# Fitting an antibody to a lactococcin 972 family bacteriocin

A surface that mixes serines, glutamines and charged groups with tryptophan and proline poses a double problem. A binder has to cover the nonpolar rings while offering partners to polar groups that would otherwise bond with water. This is the task for an antibody Fv on the target here, a lactococcin 972 family bacteriocin from Micrococcales.

Target sequence: MNIRRTVAGVILALSLASSGGAAAMAASIVPAEGGVWNYGVSAGVHLYSDYFNQNKCHGTSTQNDWGSSSSPNVAANSWANNSQPTTKFQNNRAYYRVC

Starting Fv: VH: QVQLVQSGAEVKKPGASVKVSCKASGYTFTDHILNWMRQAPGQGLEWMGWIMPPLGETKYADKFQGRVTFTLDTSISTAYMELSRLRSDDTAVYYCARYNKKEYAFDYWGQGTLVTVSS VL: DVVMTQSPLSLPVTLGQPASISCRSSQSLDFYDDGSYLHWYLQKPGQSPQLLIYKASNRFSGVPDRFSGSGSGTDFTLKISRVEAEDVGVYYCMQNIGEPYTFGQGTKLEIK

Here is the predicted structure of the unmutated complex.
């Protein structure tokens, strides 16, 4: 039986909002592999990526100019959580994976 | 020219503390994480943790948690590592090293600081 | 922790001959589409470590082209096509895909 791993990444490119203030940059999506994937920059100082999948083992990672960080693989029906330091909204990447 | 210059060798008794400095030059100090490693005589390399200059955020390897403290003085582009409650098995050469985002690796290392712990 | 295992630990080589060093990790070092987070360092006698190869196969600036790295996943190799006297020292592989960052035991290369 062949095990397939699906890897997808999102490059977070955040620019100053024109008027109306800079919100914490965040996204919540349903990936093609299912589940809920939340990622963004929290409080301007943490890049995070959190992934839940009801049916598959899964994980999540981040990357920026300061390095990379990964959650372990977790069982279905659990959150994979991951964050790392960042100093800016640019050059931040978030990834999810299924096992 | 990137350079990391560390403080000189130290001899300490068990139970004391040591503070090693690492002065950076030739690059923008606040653009790079600094890592600390050590190497016991005749042994391999062991990672101790890192410090992120803009925020002063630190990560310590579990083995050293509670005994090691990393600090910065950005006005003089200098990092410090302090190790407390020294034991004889803390005898080692201590290195600082710069993380580079292009290589995702430690591209420049300090010359090392020998810390000898003996009764 | 990711365990890094090098072989051989001692490598006597005749000048001008090739050398090969193996590094095996207890977990995959591949980071999505960004390559493998496996790096090679040389520590010459009496010196601090110096970067040779980053992300498995990329030579660091100033490193001679007789050095090459290869591998992915859990198996990596450093090769020296023709050993020179200046290549003497201890070679370490290192991973930084996950904390704690860990090094192999080292391979001591000597001229016989």

Every structure and outcome below is a computed view of the interface, and none comes from an experiment. H: and L: mark the binder's heavy and light chains, and target residues have no prefix. Numbering is sequential along each chain. Each variant is made from, and compared with, the running best, initially the starting Fv.

## Variant 1

Q: In CDR-H2, H:M52 rests against target W66, P85 and T86. What does M to Q at position H:52 do?

A: The variant is a far poorer predicted binder, with no reliable placement on the target. Glutamine is about as long as methionine, so its flexible, polar side chain probably suits these rings badly for reasons other than reach.

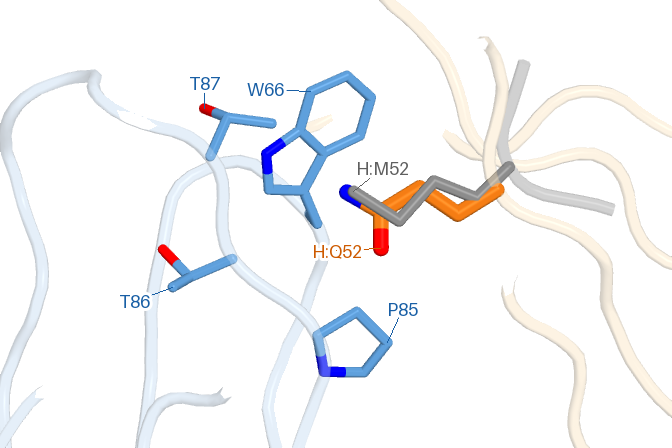
M (gray) to Q (orange) at position H:52, with target W66, P85, T86 and T87 in blue. Throughout, dashed lines are the polar contacts of just the one model drawn; the description keeps to bonds found in a majority of the models.

## Variant 2

Q: H:M52 covers W66, P85 and T86, while H:L55 meets V45 and T87. What follows from M to Y at position H:52 with L to M at position H:55?

A: A much poorer predicted binder results, and its pose is uncertain. Tyrosine may be too bulky here, though either replacement could be responsible.

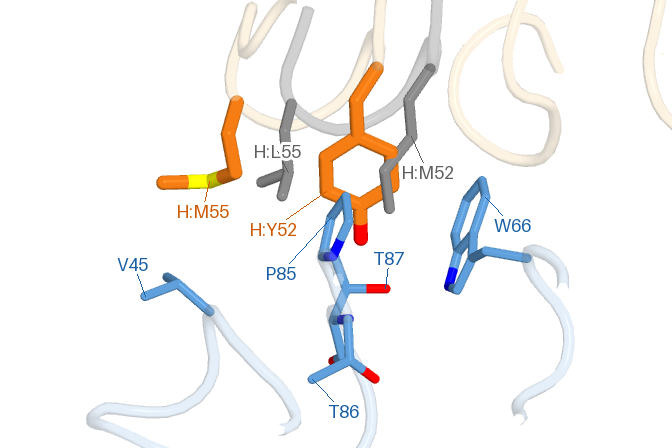
M to Y at position H:52 and L to M at position H:55, with target V45, W66, P85 and T87.

## Variant 3

Q: H:M52 lies on W66, P85 and T86, whereas L:I97 in CDR-L3 has no consistent partner. How do M to H at position H:52 and I to H at position L:97 fare?

A: This is a better predicted binder and becomes the running best. H:H52 keeps W66 and P85 but leaves T86, and L:H97 grazes S70. A compact, flat imidazole may fit well against the target's rings, but this pair cannot apportion credit.

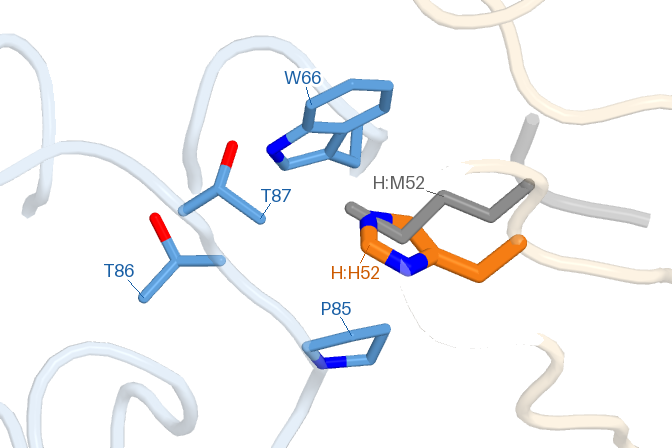
M to H at position H:52, with target W66, P85, T86 and T87.

## Variant 4

Q: H:D31 brushes W66, and H:H52 meets W66 and P85. In CDR-L1, L:Y32 contacts V7 and Y95 and hydrogen-bonds to S61 and R97. What about D to L at position H:31, H to G at position H:52 and Y to M at position L:32?

A: Together they give a far poorer predicted binder that lacks a dependable pose. Glycine has no side chain to pack and methionine has no hydroxyl, so both chains plausibly lose support.

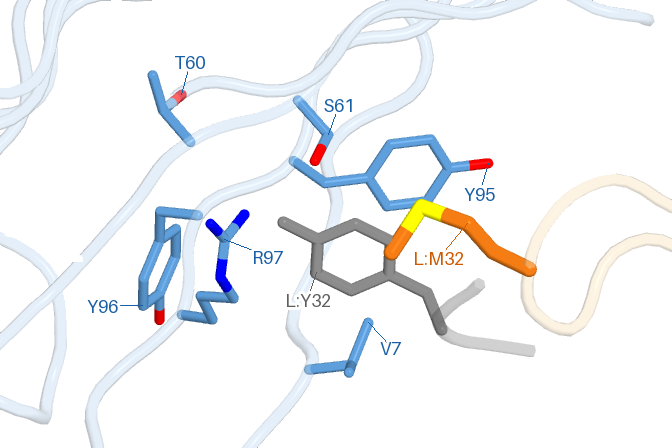
Y to M at position L:32, with target V7, S61, Y95 and R97.

## Variant 5

Q: H:P54 in CDR-H2 sits against W66 and T87. What is the effect of P to Y at position H:54?

A: It makes a poorer predicted binder. Tyrosine retains only T87, and H:E57 stops packing against target H46, although H:L55 gains P85. Proline's small, rigid ring probably shapes the loop to fit W66.

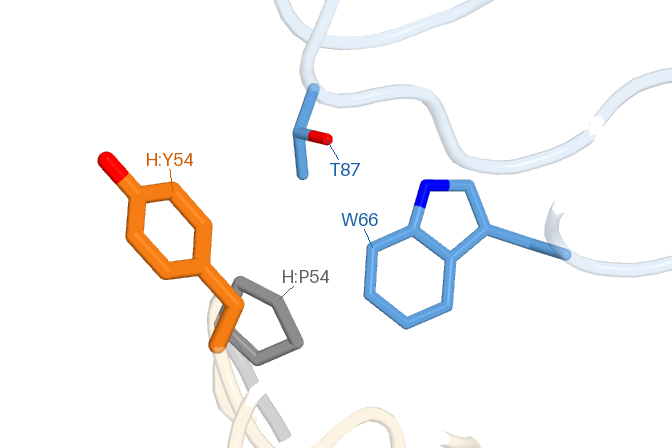
P to Y at position H:54, with target W66 and T87.

## Variant 6

Q: H:E57 touches P85 and hydrogen-bonds to target H46. L:Y32 bonds to S61 and R97 and contacts V7 and Y95. What comes of E to S at position H:57 with Y to H at position L:32?

A: The result is a much poorer predicted binder, with no trustworthy arrangement. Both new side chains are shorter and may fail to reach the old polar partners.

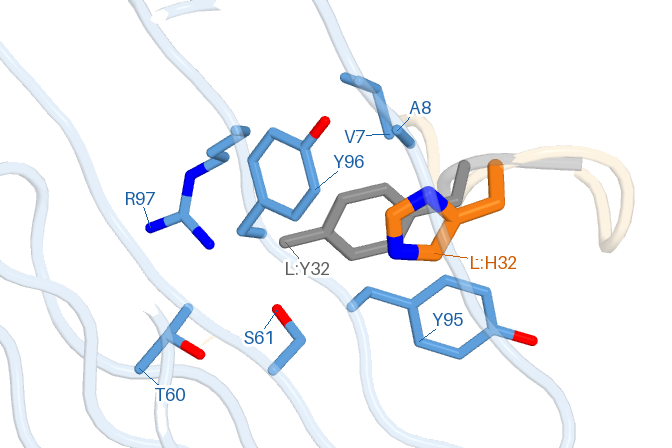
Y to H at position L:32, with target V7, S61, Y95 and R97.

## Variant 7

Q: H:I33 in CDR-H1 contacts W66, H:L55 contacts V45 and T87, and L:Y37 hydrogen-bonds to Q63. How do I to Y at position H:33, L to G at position H:55 and Y to L at position L:37 fare?

A: They yield a better predicted binder, and all are carried forward. H:Y33 spans W66 and P85, H:G55 has no lasting contact, and L:L37 skims S68.

The pose shifts. H:Y104 trades packing on Q63 for a hydrogen bond, L:D33 forms a salt bridge with R4, H:K101 loses its bridge to D65, and H:Y99 leaves W66. Broader ring coverage or the new seating could explain the gain, but no replacement is isolated.

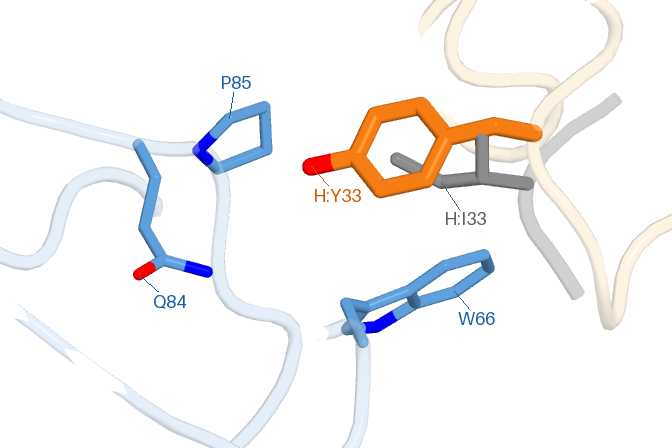
I to Y at position H:33, with target W66, Q84 and P85.

## Variant 8

Q: H:D31 grazes W66, while H:Y33 and H:H52 each meet W66 and P85. What happens with D to W at position H:31, Y to L at position H:33 and H to L at position H:52?

A: The combination is a poorer predicted binder. H:W31 still only grazes W66, H:L52 keeps both partners, and H:L33 misses P85. The D65 salt bridge returns, as does packing by H:Y99 on W66 and H:Y104 on Q63. Branched leucines may match this patch less well than flat rings.

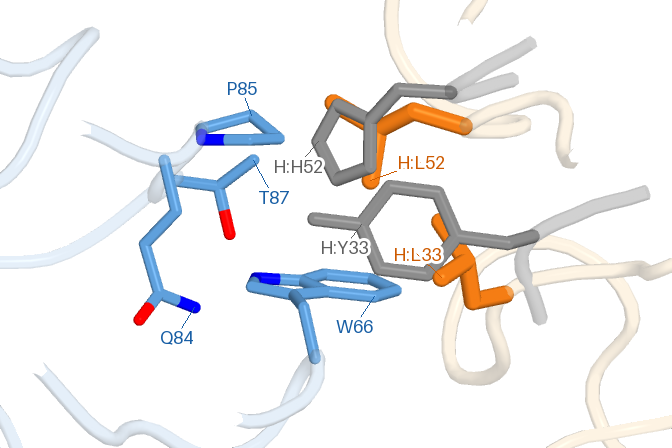
H to L at position H:52 and Y to L at position H:33, with target W66, Q84, P85 and T87.

## Variant 9

Q: H:H52 lies against W66 and P85. What does H to M at position H:52, restoring the starting residue, do alone?

A: Methionine gives a far poorer predicted binder. Yet it touches W66, P85 and T86, while H:E57 gains P85 and H:Y99 gains W66. The D65 salt bridge forms and the R4 bridge breaks. Histidine is clearly preferred in this background, perhaps for its shape, though the contacts do not explain so large a drop.

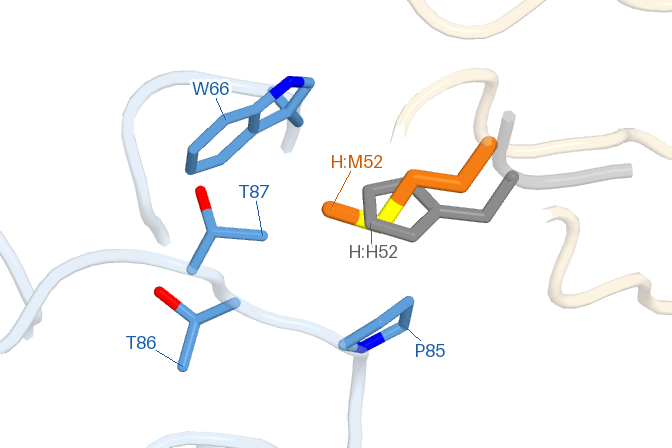
H to M at position H:52, with target W66, P85, T86 and T87.

## Variant 10

Q: H:K101 in CDR-H3 runs alongside D65 and W66. How does K to F at position H:101 fare?

A: It is a much poorer predicted binder. Phenylalanine keeps only D65, and the R4 salt bridge disappears. New contacts from H:Y99 and the H:T30 backbone to W66, and from H:E57 to P85, do not compensate. A flexible, positive side chain likely suits acidic D65 even without a direct salt bridge.

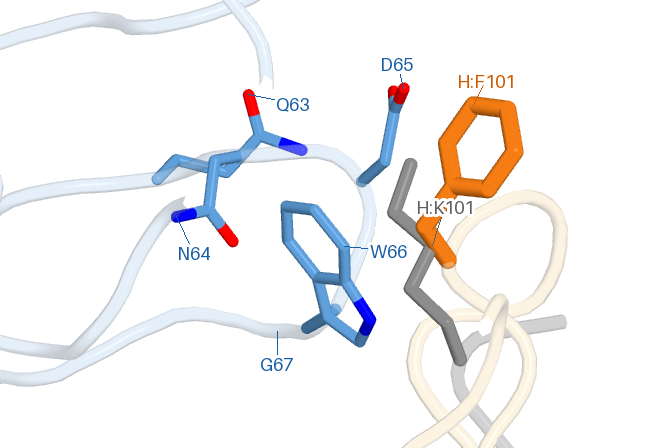
K to F at position H:101, with target Q63, D65 and W66.

## Variant 11

Q: L:G98 in CDR-L3 only just reaches S70. What follows from G to Q at position L:98?

A: A better predicted binder emerges and becomes the running best. Glutamine settles against S70 and P72, probably filling space that glycine leaves empty with a group that tolerates polar surroundings.

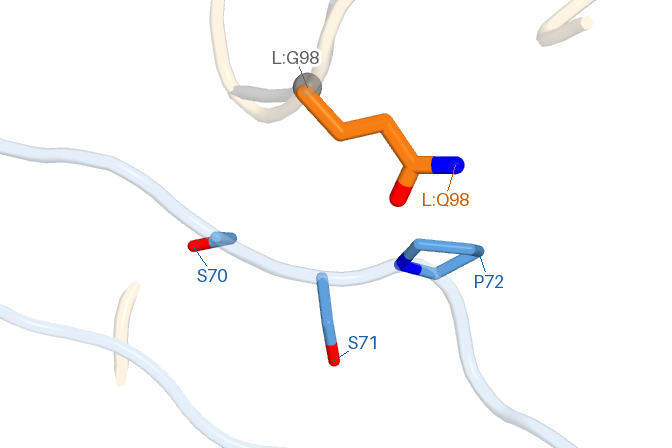
G to Q at position L:98, with target S70, S71 and P72.

## Variant 12

Q: H:T30 brushes W66, L:Q27 brushes N73, and L:F31 nestles among S61, Q63, S68 and Y95. What about T to F at position H:30, Q to H at position L:27 and F to T at position L:31?

A: This set makes a far poorer predicted binder, which cannot be placed reliably. Losing the well-surrounded L:F31 ring is the likeliest cause, although the other replacements may contribute.

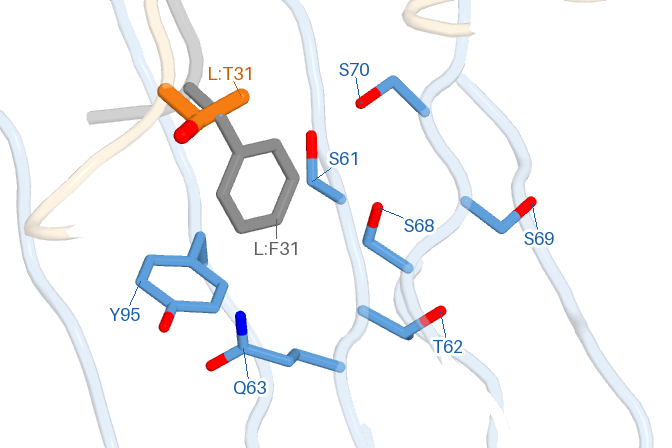
F to T at position L:31, overlaid on the running best's pose, with target S61, Q63, S68 and Y95.

## Variant 13

Q: H:Y33 covers W66 and P85. L:Y32 now contacts I11 and Y95 and still bonds to S61 and R97. What comes of Y to R at position H:33 with Y to F at position L:32?

A: The pair is a poorer predicted binder. H:R33 keeps the packing and adds hydrogen bonds to Q84 and the P85 backbone. L:F32 stays against I11, S61 and Y95 but loses R97 and the bond to S61. H:Y104 also leaves G67 and S68 and cedes its Q63 bond to H:Y99. The missing hydroxyl at L:32 is a plausible cause, but it is not tested alone.

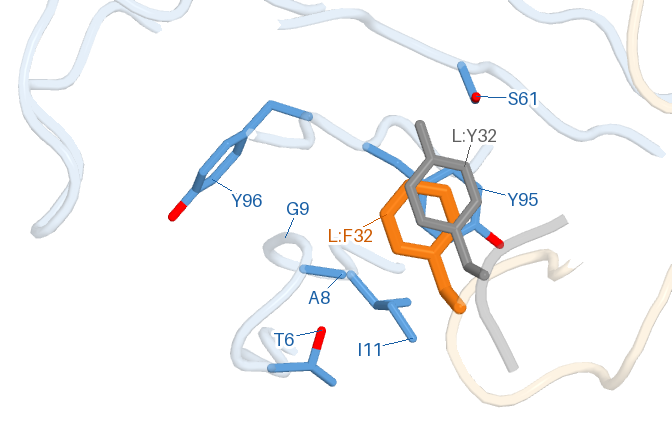
Y to F at position L:32, with target I11, S61 and Y95.

## Variant 14

Q: H:Y33 meets W66 and P85, while H:Y104 in CDR-H3 bonds to Q63 and lies over G67 and S68. How do Y to K at position H:33 and Y to E at position H:104 fare?

A: The variant is a comparable predicted binder, so the running best stays. H:K33 keeps W66, H:E104 hydrogen-bonds to S68, and H:Y99 regains W66. The L:H97 bond to S70 becomes backbone to backbone. These gains may offset the lost tyrosine contacts.

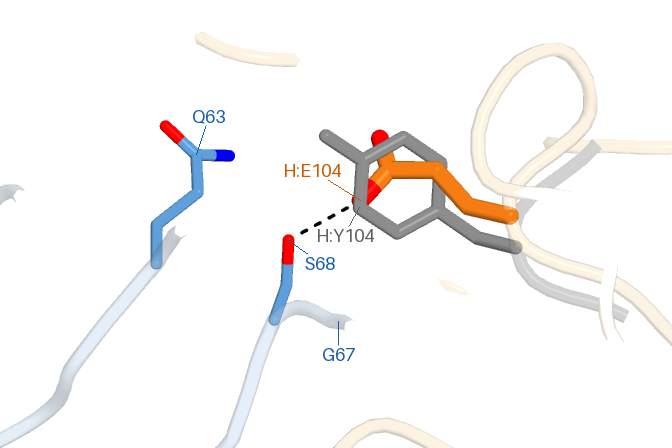
Y to E at position H:104, with target Q63, G67 and S68.

## Variant 15

Q: L:D34 in CDR-L1 hydrogen-bonds to Q63. What does D to G at position L:34 do?

A: It leaves a far poorer predicted binder without a credible pose. The carboxylate probably anchors the Q63 amide, and glycine may also loosen the loop that carries L:F31 and L:Y32.

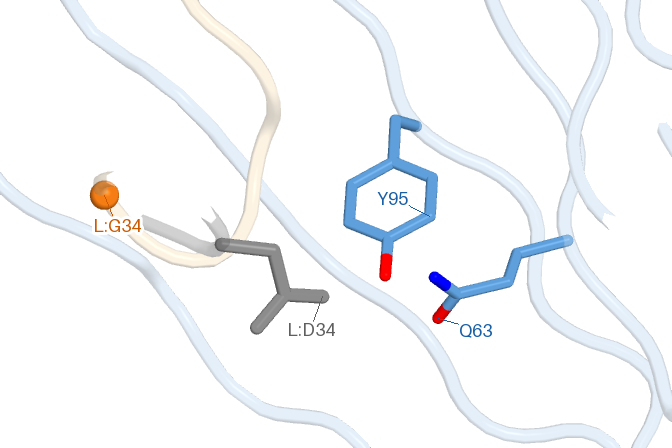
D to G at position L:34, overlaid on the running best's pose, with target Q63 and Y95.

## What the predictions favor

Variant 11 is the overall best and a far better predicted binder than the start, with a confidently modelled interface. It carries the replacements H:Y33, H:H52, H:G55, L:L37, L:H97 and L:Q98.

Its sequence: VH: QVQLVQSGAEVKKPGASVKVSCKASGYTFTDHYLNWMRQAPGQGLEWMGWIHPPGGETKYADKFQGRVTFTLDTSISTAYMELSRLRSDDTAVYYCARYNKKEYAFDYWGQGTLVTVSS VL: DVVMTQSPLSLPVTLGQPASISCRSSQSLDFYDDGSLLHWYLQKPGQSPQLLIYKASNRFSGVPDRFSGSGSGTDFTLKISRVEAEDVGVYYCMQNHQEPYTFGQGTKLEIK

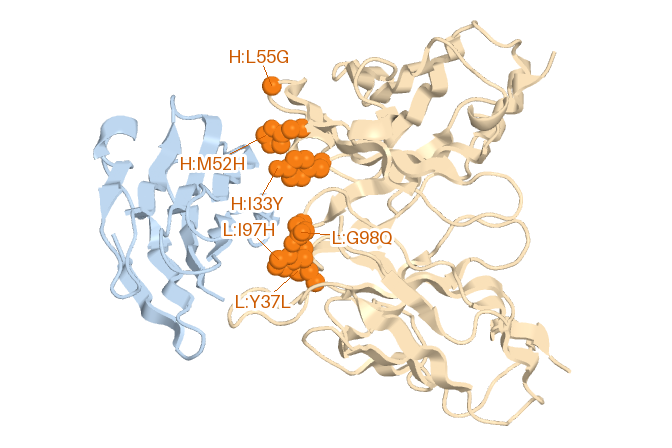
The final complex, with the target pale blue, the binder pale orange and side chains that differ from the start as orange spheres.

Around target W66 and P85, the predictions favor closely fitted rings: H:Y33, H:W50, H:H52 and H:P54. Single replacements support the histidine and proline, as well as lysine at H:101 beside D65. The tyrosines at H:33 and H:104 appear more negotiable, since one joint replacement changes little.

On the polar strands, they favor aspartate at L:34 to bond with Q63. Combined replacements also point to phenylalanine at L:31 for packing and tyrosine at L:32 for bonding to S61 and R97. Glutamine at L:98 extends the interface over S70 and P72.

They argue against methionine or glutamine at H:52, bulky aromatics at H:54 or H:101, and trimming L:F31, L:Y32 or L:D34. An added hydrogen bond or salt bridge does not by itself assure a better predicted binder.